Engineer: How does a nanobody grip a patch of methionine and phenylalanine bordered by lysines? That is the problem posed by this SCP2 domain-containing protein from Rubrobacter.

The target is: MEYGSAREYFEKMREELDADQIRELKGTYGFDIRDAGKFIVRFNEDGTLEVFDGDAGVEPDCTLMAKEKDWLSIVSGKTKPMSAFMTNKLKVKGSLGKAMKLQKVLDGGSR

The starting nanobody is: EVQLVESGGGVVQPGRSLRLSCAASGFTFSSAIMHWVRQAPGKGLEWIGYIFTDGITDYNPSLKSLVTISRDDSTNTLYLQMNSLRAEDTAIYYCAKTTIIEEDGILKPNPPYWGKGTLVTVSS

Predicted starting complex, target first:
Amino acid sequence: MEYGSAREYFEKMREELDADQIRELKGTYGFDIRDAGKFIVRFNEDGTLEVFDGDAGVEPDCTLMAKEKDWLSIVSGKTKPMSAFMTNKLKVKGSLGKAMKLQKVLDGGSR
Amino acid sequence: EVQLVESGGGVVQPGRSLRLSCAASGFTFSSAIMHWVRQAPGKGLEWIGYIFTDGITDYNPSLKSLVTISRDDSTNTLYLQMNSLRAEDTAIYYCAKTTIIEEDGILKPNPPYWGKGTLVTVSS
């Protein structure tokens, strides 16, 4: 098993993405993972990212919402992100363009 | 005004391959999520697969090795390639479209719009 929890995934995200991927995503993304918590990830132009636990007082450009079990299935590659969206296992709020861009990175990270 | 017209059906021998087409008009094809679905005689609808706006596909696990979905956004045409056809593949094949809508900030797939279907009969 690649990740034991959603928190573990977000803690290790810095190690999983290179600077070019981070610049491509550029923006602020919310993750509302039921049974695990809320996370905010900021992808910076300089190729760095920052992970915040909870609300952080910032309104994300888009928010991805899922149950923890479904989230782990998506990030492990067991479930494709767009299939999860079509079956209501993954909900998206806010910018469609940013959600689609993140989706491509998540799909490309399939194990 | 929206039209989905399937073609390429007919009688085909077992073991052969067949490519179905779905010509689309009346909407922005490149912005739609496209599907193939089939209905065998006396049976319910069976989902074959989706192809998303960026070309990523997902398939019914039981059919994954037998089918390929592709799209040509320059000709507004959806394709279904089927290989090694068997009698149980006899069905009416439909294409369908889904668009993404936004309700209260949440993005949702719209209910599918269906074509009229094309009959494929796999028979000696």

Analyst: Every structure and outcome here is a model's prediction, untested by experiment. Numbering runs sequentially along each chain, not by an antibody scheme. Initially, the binder's CDR2 meets target Lys80, Met82 and Ser83, while CDR3 covers target Phe85 and Met86 and pairs with the backbone at Val92 and Gly94.

Engineer: What do Tyr50Ile, Asp54Gln and Thr98Ile do to the binder?

Analyst: In CDR2, Tyr50 grazes target Met86 and Asp54 grazes target Lys104, while CDR3's Thr98 rests against that same methionine. Predicted binding is greatly reduced. No reliable pose emerges, so the cause is unclear, and the start remains the running best.

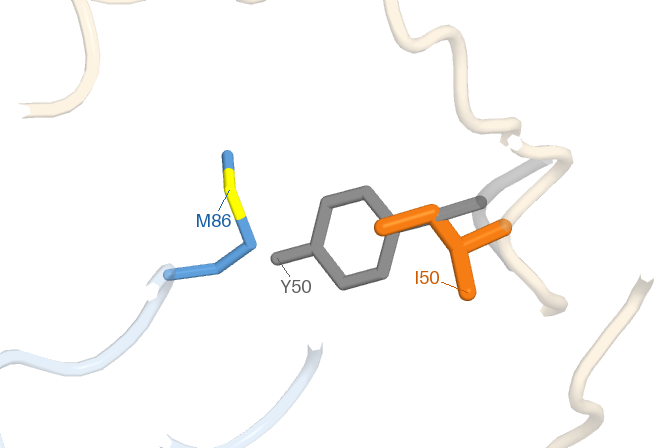
Tyr50Ile near target Met86, with the old side chain gray, the new one orange and target residues blue. These views use one predicted model apiece and draw its polar contacts as dashes; the text follows the consensus of the predictions, so the two can differ.

Engineer: And Thr57Ile?

Analyst: This CDR2 threonine makes a backbone hydrogen bond with target Lys80. Predicted binding is essentially unchanged, so the edit is not kept. Ile57 has no lasting contact, but binder Phe52 gains target Met100, perhaps compensating.

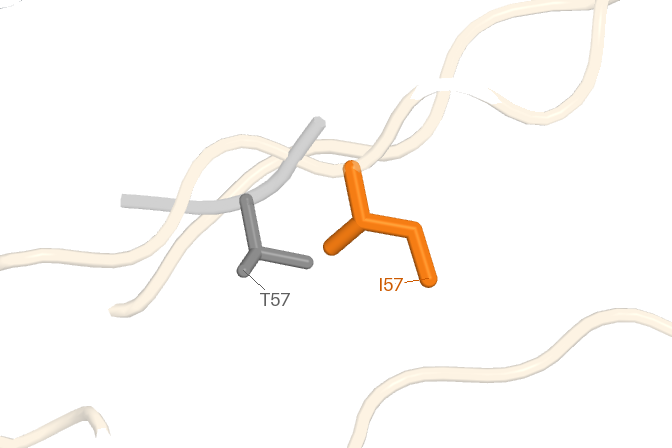
Thr57Ile, with no target residue near enough to draw.

Engineer: What about Phe52Tyr, Gly55Thr and Ile106Glu?

Analyst: In CDR2, Phe52 lies against target Met82 and Gly55 has no steady partner. CDR3's Ile106 touches target Lys93. This variant is a far better predicted binder and becomes the running best.

Tyr52 now meets target Gly97 and Met100, Thr55 makes a backbone hydrogen bond with target Lys104, and Glu106 lies against target Lys91. Binder Ile33 and Trp47 also gain contacts, while Thr98 loosens its hold. Broader packing and an acid near lysines may both help, though no edit can be credited alone.

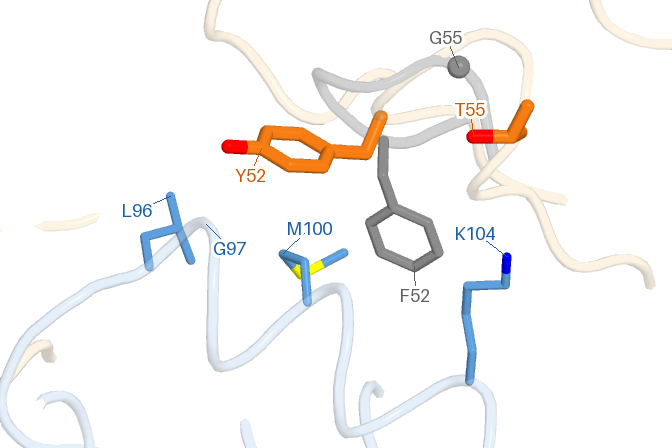
Phe52Tyr and Gly55Thr near target Leu96, Gly97, Met100 and Lys104, with the old binder overlaid on the new pose.

Engineer: How does Thr98Asn fare?

Analyst: Thr98 now only brushes target Met86. The predicted effect is positive, and the edit joins the running best. Asn98 merely grazes target Met82 and Met86, so the contacts do not explain the gain.

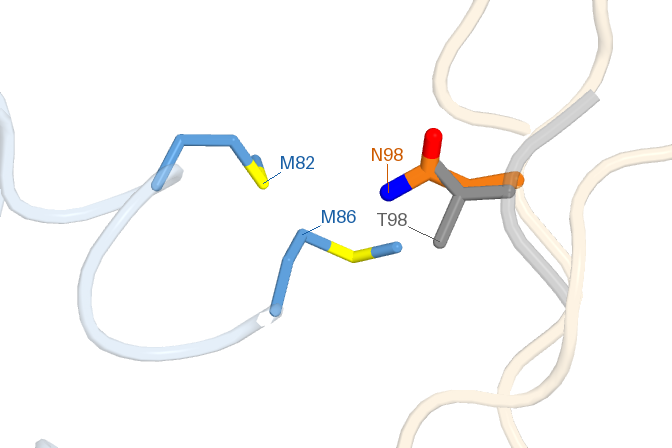
Thr98Asn beside target Met82 and Met86.

Engineer: What happens with Asp104Gln, Gly105Arg and Asn110Tyr in CDR3?

Analyst: Asp104 and Asn110 lightly touch target Lys93 and Met86, respectively, and Gly105 bonds backbone to backbone with target Gly94. The set is predicted to weaken binding sharply and is dropped. No dependable pose remains. The loop may need glycine's backbone freedom, but that edit is not isolated.

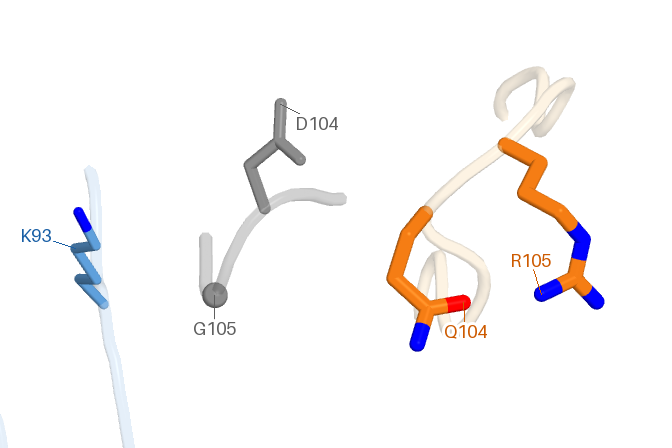
Gly105Arg and Asp104Gln near target Lys93, overlaid on the earlier pose.

Engineer: And Asp58Glu?

Analyst: CDR2's Asp58 forms a salt bridge with target Lys80 and sits near target Asp107. The variant underperforms in silico, so aspartate stays. Glu58 loses the bridge but remains near the like charge, and binder Trp47 loses target Lys80. The longer side chain probably misplaces the carboxylate.

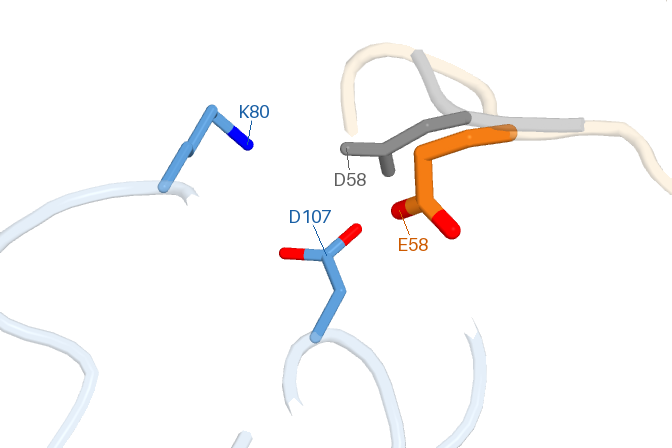
Asp58Glu with target Lys80 and Asp107.

Engineer: What of Tyr50Leu, Glu106Trp and Pro109Thr?

Analyst: Tyr50 now contacts target Met82 and Met100 and hydrogen-bonds to target Gln103. Glu106 meets target Lys91, and CDR3's Pro109 covers target Phe85 and Met86. Predicted binding is reduced, and none is kept.

The pose shifts. Trp106 spreads over target Met65, Lys91, Val92 and Lys93, and Thr109 keeps proline's partners. However, Leu50 retains only target Met82, and binder Ile33 and Trp47 lose their packing. Those losses may outweigh the tryptophan's added reach.

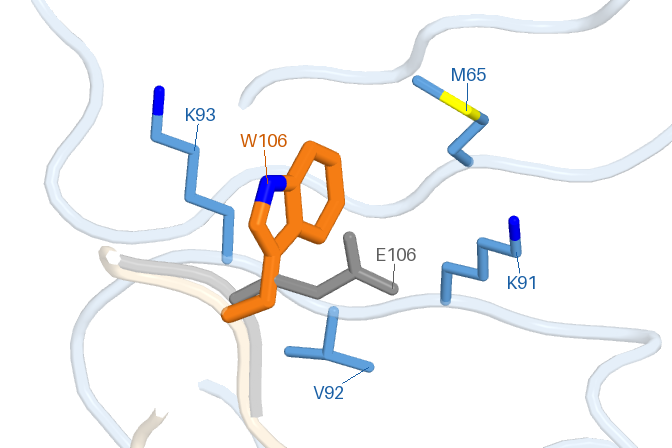
Glu106Trp with target Met65, Lys91, Val92 and Lys93.

Engineer: And Tyr50Glu alone?

Analyst: It replaces that same ring against target Met82, Met100 and Gln103. The predicted effect is strongly negative, so tyrosine stays. The binder cannot be placed reliably, plausibly because a charge is costly to bury among methionines and cannot replace the ring's packing.

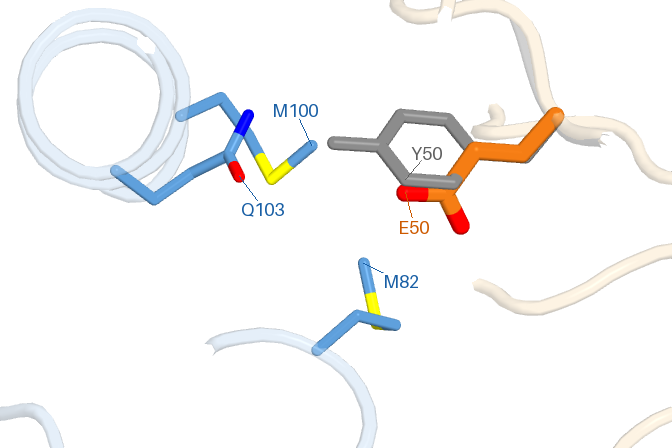
Tyr50Glu overlaid on the earlier pose, near target Met82, Met100 and Gln103.

Engineer: How about Ile56Ala, Thr57Ile and Asn110Asp?

Analyst: CDR2's Ile56 rests on target Met100 and Lys101, Thr57 currently has no steady partner, and Asn110 skims target Met86. The trio outperforms the running best in silico and replaces it.

In a shifted pose, Ala56 meets target Met82, Ile57 makes a backbone hydrogen bond with target Lys80, and Asp110 has no lasting contact. Binder Tyr50 gains hydrogen bonds to target Ser83, binder Ile33 moves to target Met86, and binder Trp47 loses target Lys80. The new seating may explain the gain. Thr57Ile was neutral alone in an earlier background, so its share is uncertain.

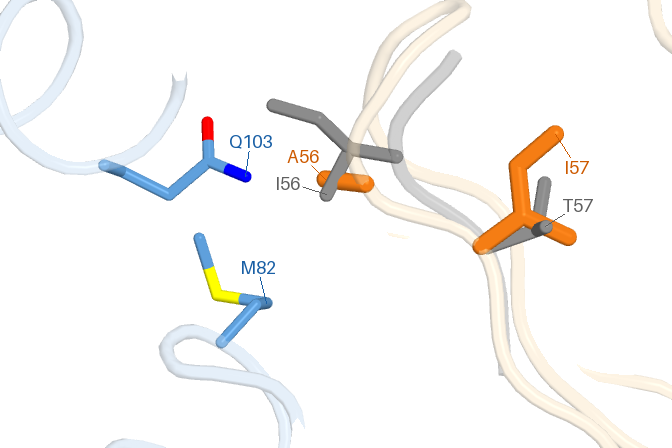
Ile56Ala and Thr57Ile near target Met82 and Gln103, with the old binder overlaid on the new pose.

Engineer: What do Thr53Phe, Ile100Tyr and Lys108Met do?

Analyst: CDR2's Thr53 grazes target Met100. In CDR3, Ile100 sits against target Phe85 and Leu96, and Lys108 brushes that phenylalanine. The result is a much poorer predicted binder and is discarded. With no trustworthy pose, crowding by the new rings is only a guess.

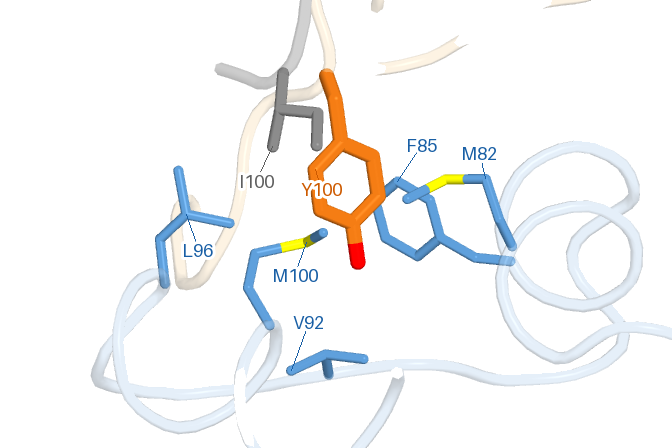
Ile100Tyr overlaid on the earlier pose, among target Met82, Phe85, Val92, Leu96 and Met100.

Engineer: And Leu107Asn?

Analyst: This CDR3 leucine nestles against target Phe85, Val92 and Leu96, and its backbone bonds to that valine's. Predicted binding is severely reduced, so leucine stays. No convincing pose survives. A polar amide likely cannot supply the hydrophobic packing that supports the backbone pairing.

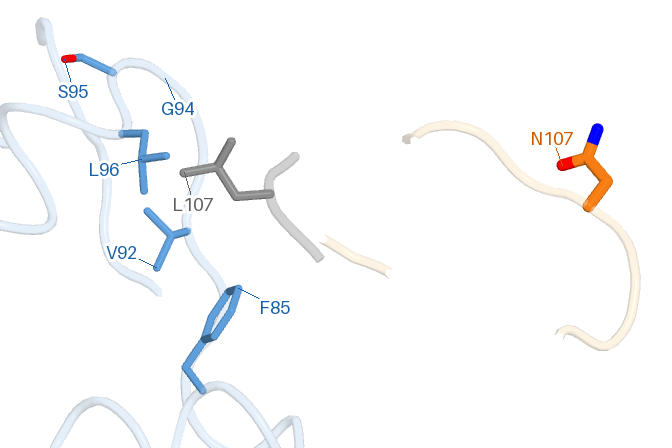
Leu107Asn overlaid on the earlier pose, near target Phe85, Val92, Gly94, Ser95 and Leu96.

Engineer: What about Tyr50Trp, Tyr52Glu and Glu106Phe?

Analyst: Tyr50 engages target Met82, Ser83 and Met86, Tyr52 covers target Met82 and Met100, and Glu106 lies along target Lys91 and Lys93. The variant underperforms heavily in silico and is set aside. Its pose is uncertain. Lost hydroxyl bonding, a charge among methionines or removal of an acid beside lysines could each contribute.

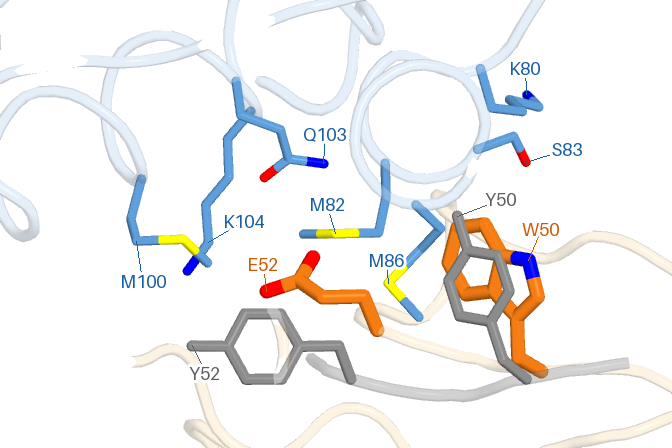
Tyr50Trp and Tyr52Glu amid target residues including Met82, Ser83, Met86 and Met100.

Engineer: How do Tyr52Phe, Ile100Val and Glu106Leu compare?

Analyst: Tyr52 and Glu106 have the partners just described, and Ile100 touches target Phe85 and Leu96. The predicted effect is negative, and the running best stands. Phe52 and Val100 keep their partners, but Leu106 only skims the target lysines and their neighbours, and binder Ala56 loses target Met82. A looser overall fit may be responsible.

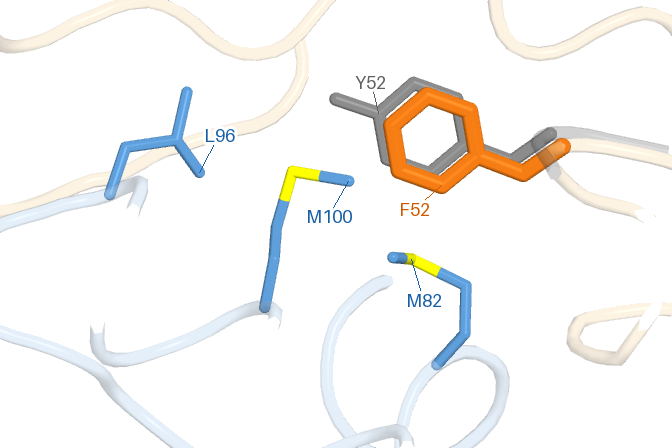
Tyr52Phe with target Met82, Leu96 and Met100.

Engineer: And Thr55Lys, Ile100Trp and Glu106Gln?

Analyst: Thr55 leans on target Lys104, Ile100 on target Phe85 and Leu96, and Glu106 on target Lys91 and Lys93. Together the edits are predicted to weaken binding greatly, and they are dropped. There is no reliable pose to inspect, but lysine facing lysine, an oversized ring and a lost negative charge are all candidates.

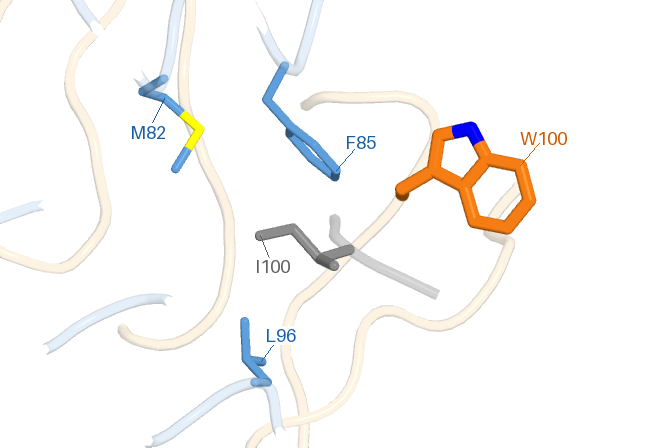
Ile100Trp overlaid on the earlier pose, near target Met82, Phe85 and Leu96.

Engineer: What follows from Tyr52Phe, Ala56Lys and Asp58Lys?

Analyst: Tyr52 covers target Met82 and Met100, and Ala56 shares the former. Asp58 touches target Lys80 and hydrogen-bonds to target Ser83. This is a far poorer predicted binder, and it is not kept. Its placement is unresolved, possibly because the added positive charges oppose the site's lysines.

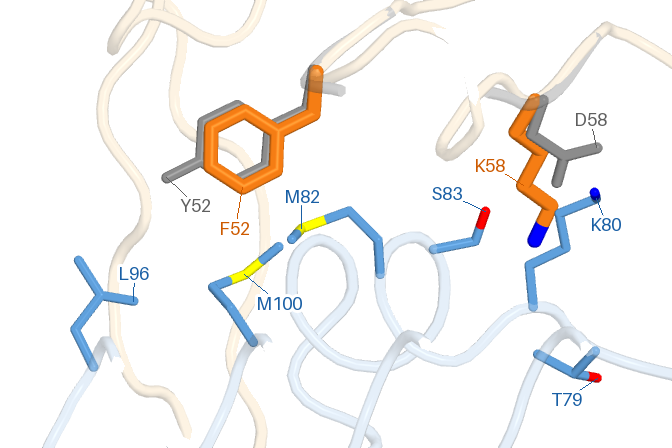
Tyr52Phe and Asp58Lys overlaid on the earlier pose, near target residues including Lys80, Met82, Ser83 and Met100.

Engineer: And Ser31Asp, Thr55Asp and Glu103Val?

Analyst: Ser31 in CDR1 and Glu103 in CDR3 lack steady contacts, while Thr55 touches target Lys104. Predicted binding is about the same, so the running best holds. Asp31 and Val103 remain unengaged. Asp55 gains a salt bridge to target Lys104 and a backbone hydrogen bond with target Gln103, but binder Ile57 loses its bond to target Lys80, perhaps cancelling the benefit.

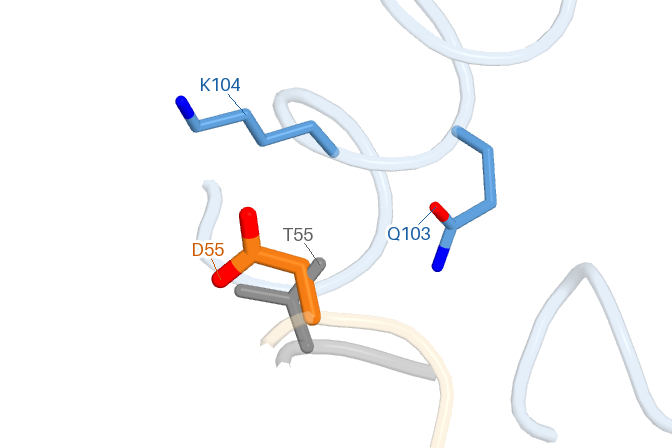
Thr55Asp with target Gln103 and Lys104.

Engineer: Which design is best overall?

Analyst: The one carrying Phe52Tyr, Gly55Thr, Ile56Ala, Thr57Ile, Thr98Asn, Ile106Glu and Asn110Asp. It is a far better predicted binder than the start, with a confidently modelled interface.

Its sequence is: EVQLVESGGGVVQPGRSLRLSCAASGFTFSSAIMHWVRQAPGKGLEWIGYIYTDTAIDYNPSLKSLVTISRDDSTNTLYLQMNSLRAEDTAIYYCAKNTIIEEDGELKPDPPYWGKGTLVTVSS

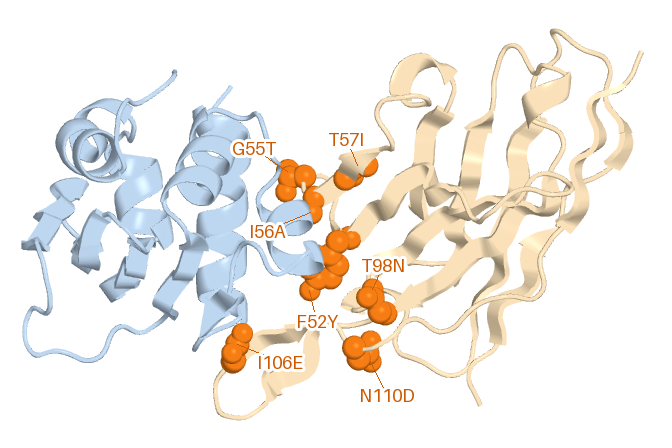
The final complex, with the target pale blue, the binder pale orange and side chains that differ from the start as orange spheres.

Engineer: So what does this target want from a binder?

Analyst: The predictions favor a hydrophobic centre with polar edges. Single edits support binder Leu107 against target Phe85, Val92 and Leu96, binder Tyr50 against the methionines with its hydroxyl available for bonding, and the short acid Asp58 beside target Lys80.

Grouped edits suggest, less firmly, an aromatic ring at binder position 52, a small residue at 56, isoleucine at 100, glycine at 105 for backbone pairing, and glutamate at 106 beside the target's lysines. The predictions argue against charged or amide side chains in place of the central hydrophobic ones and, more tentatively, against bulky rings at binder position 100 or added lysines in CDR2.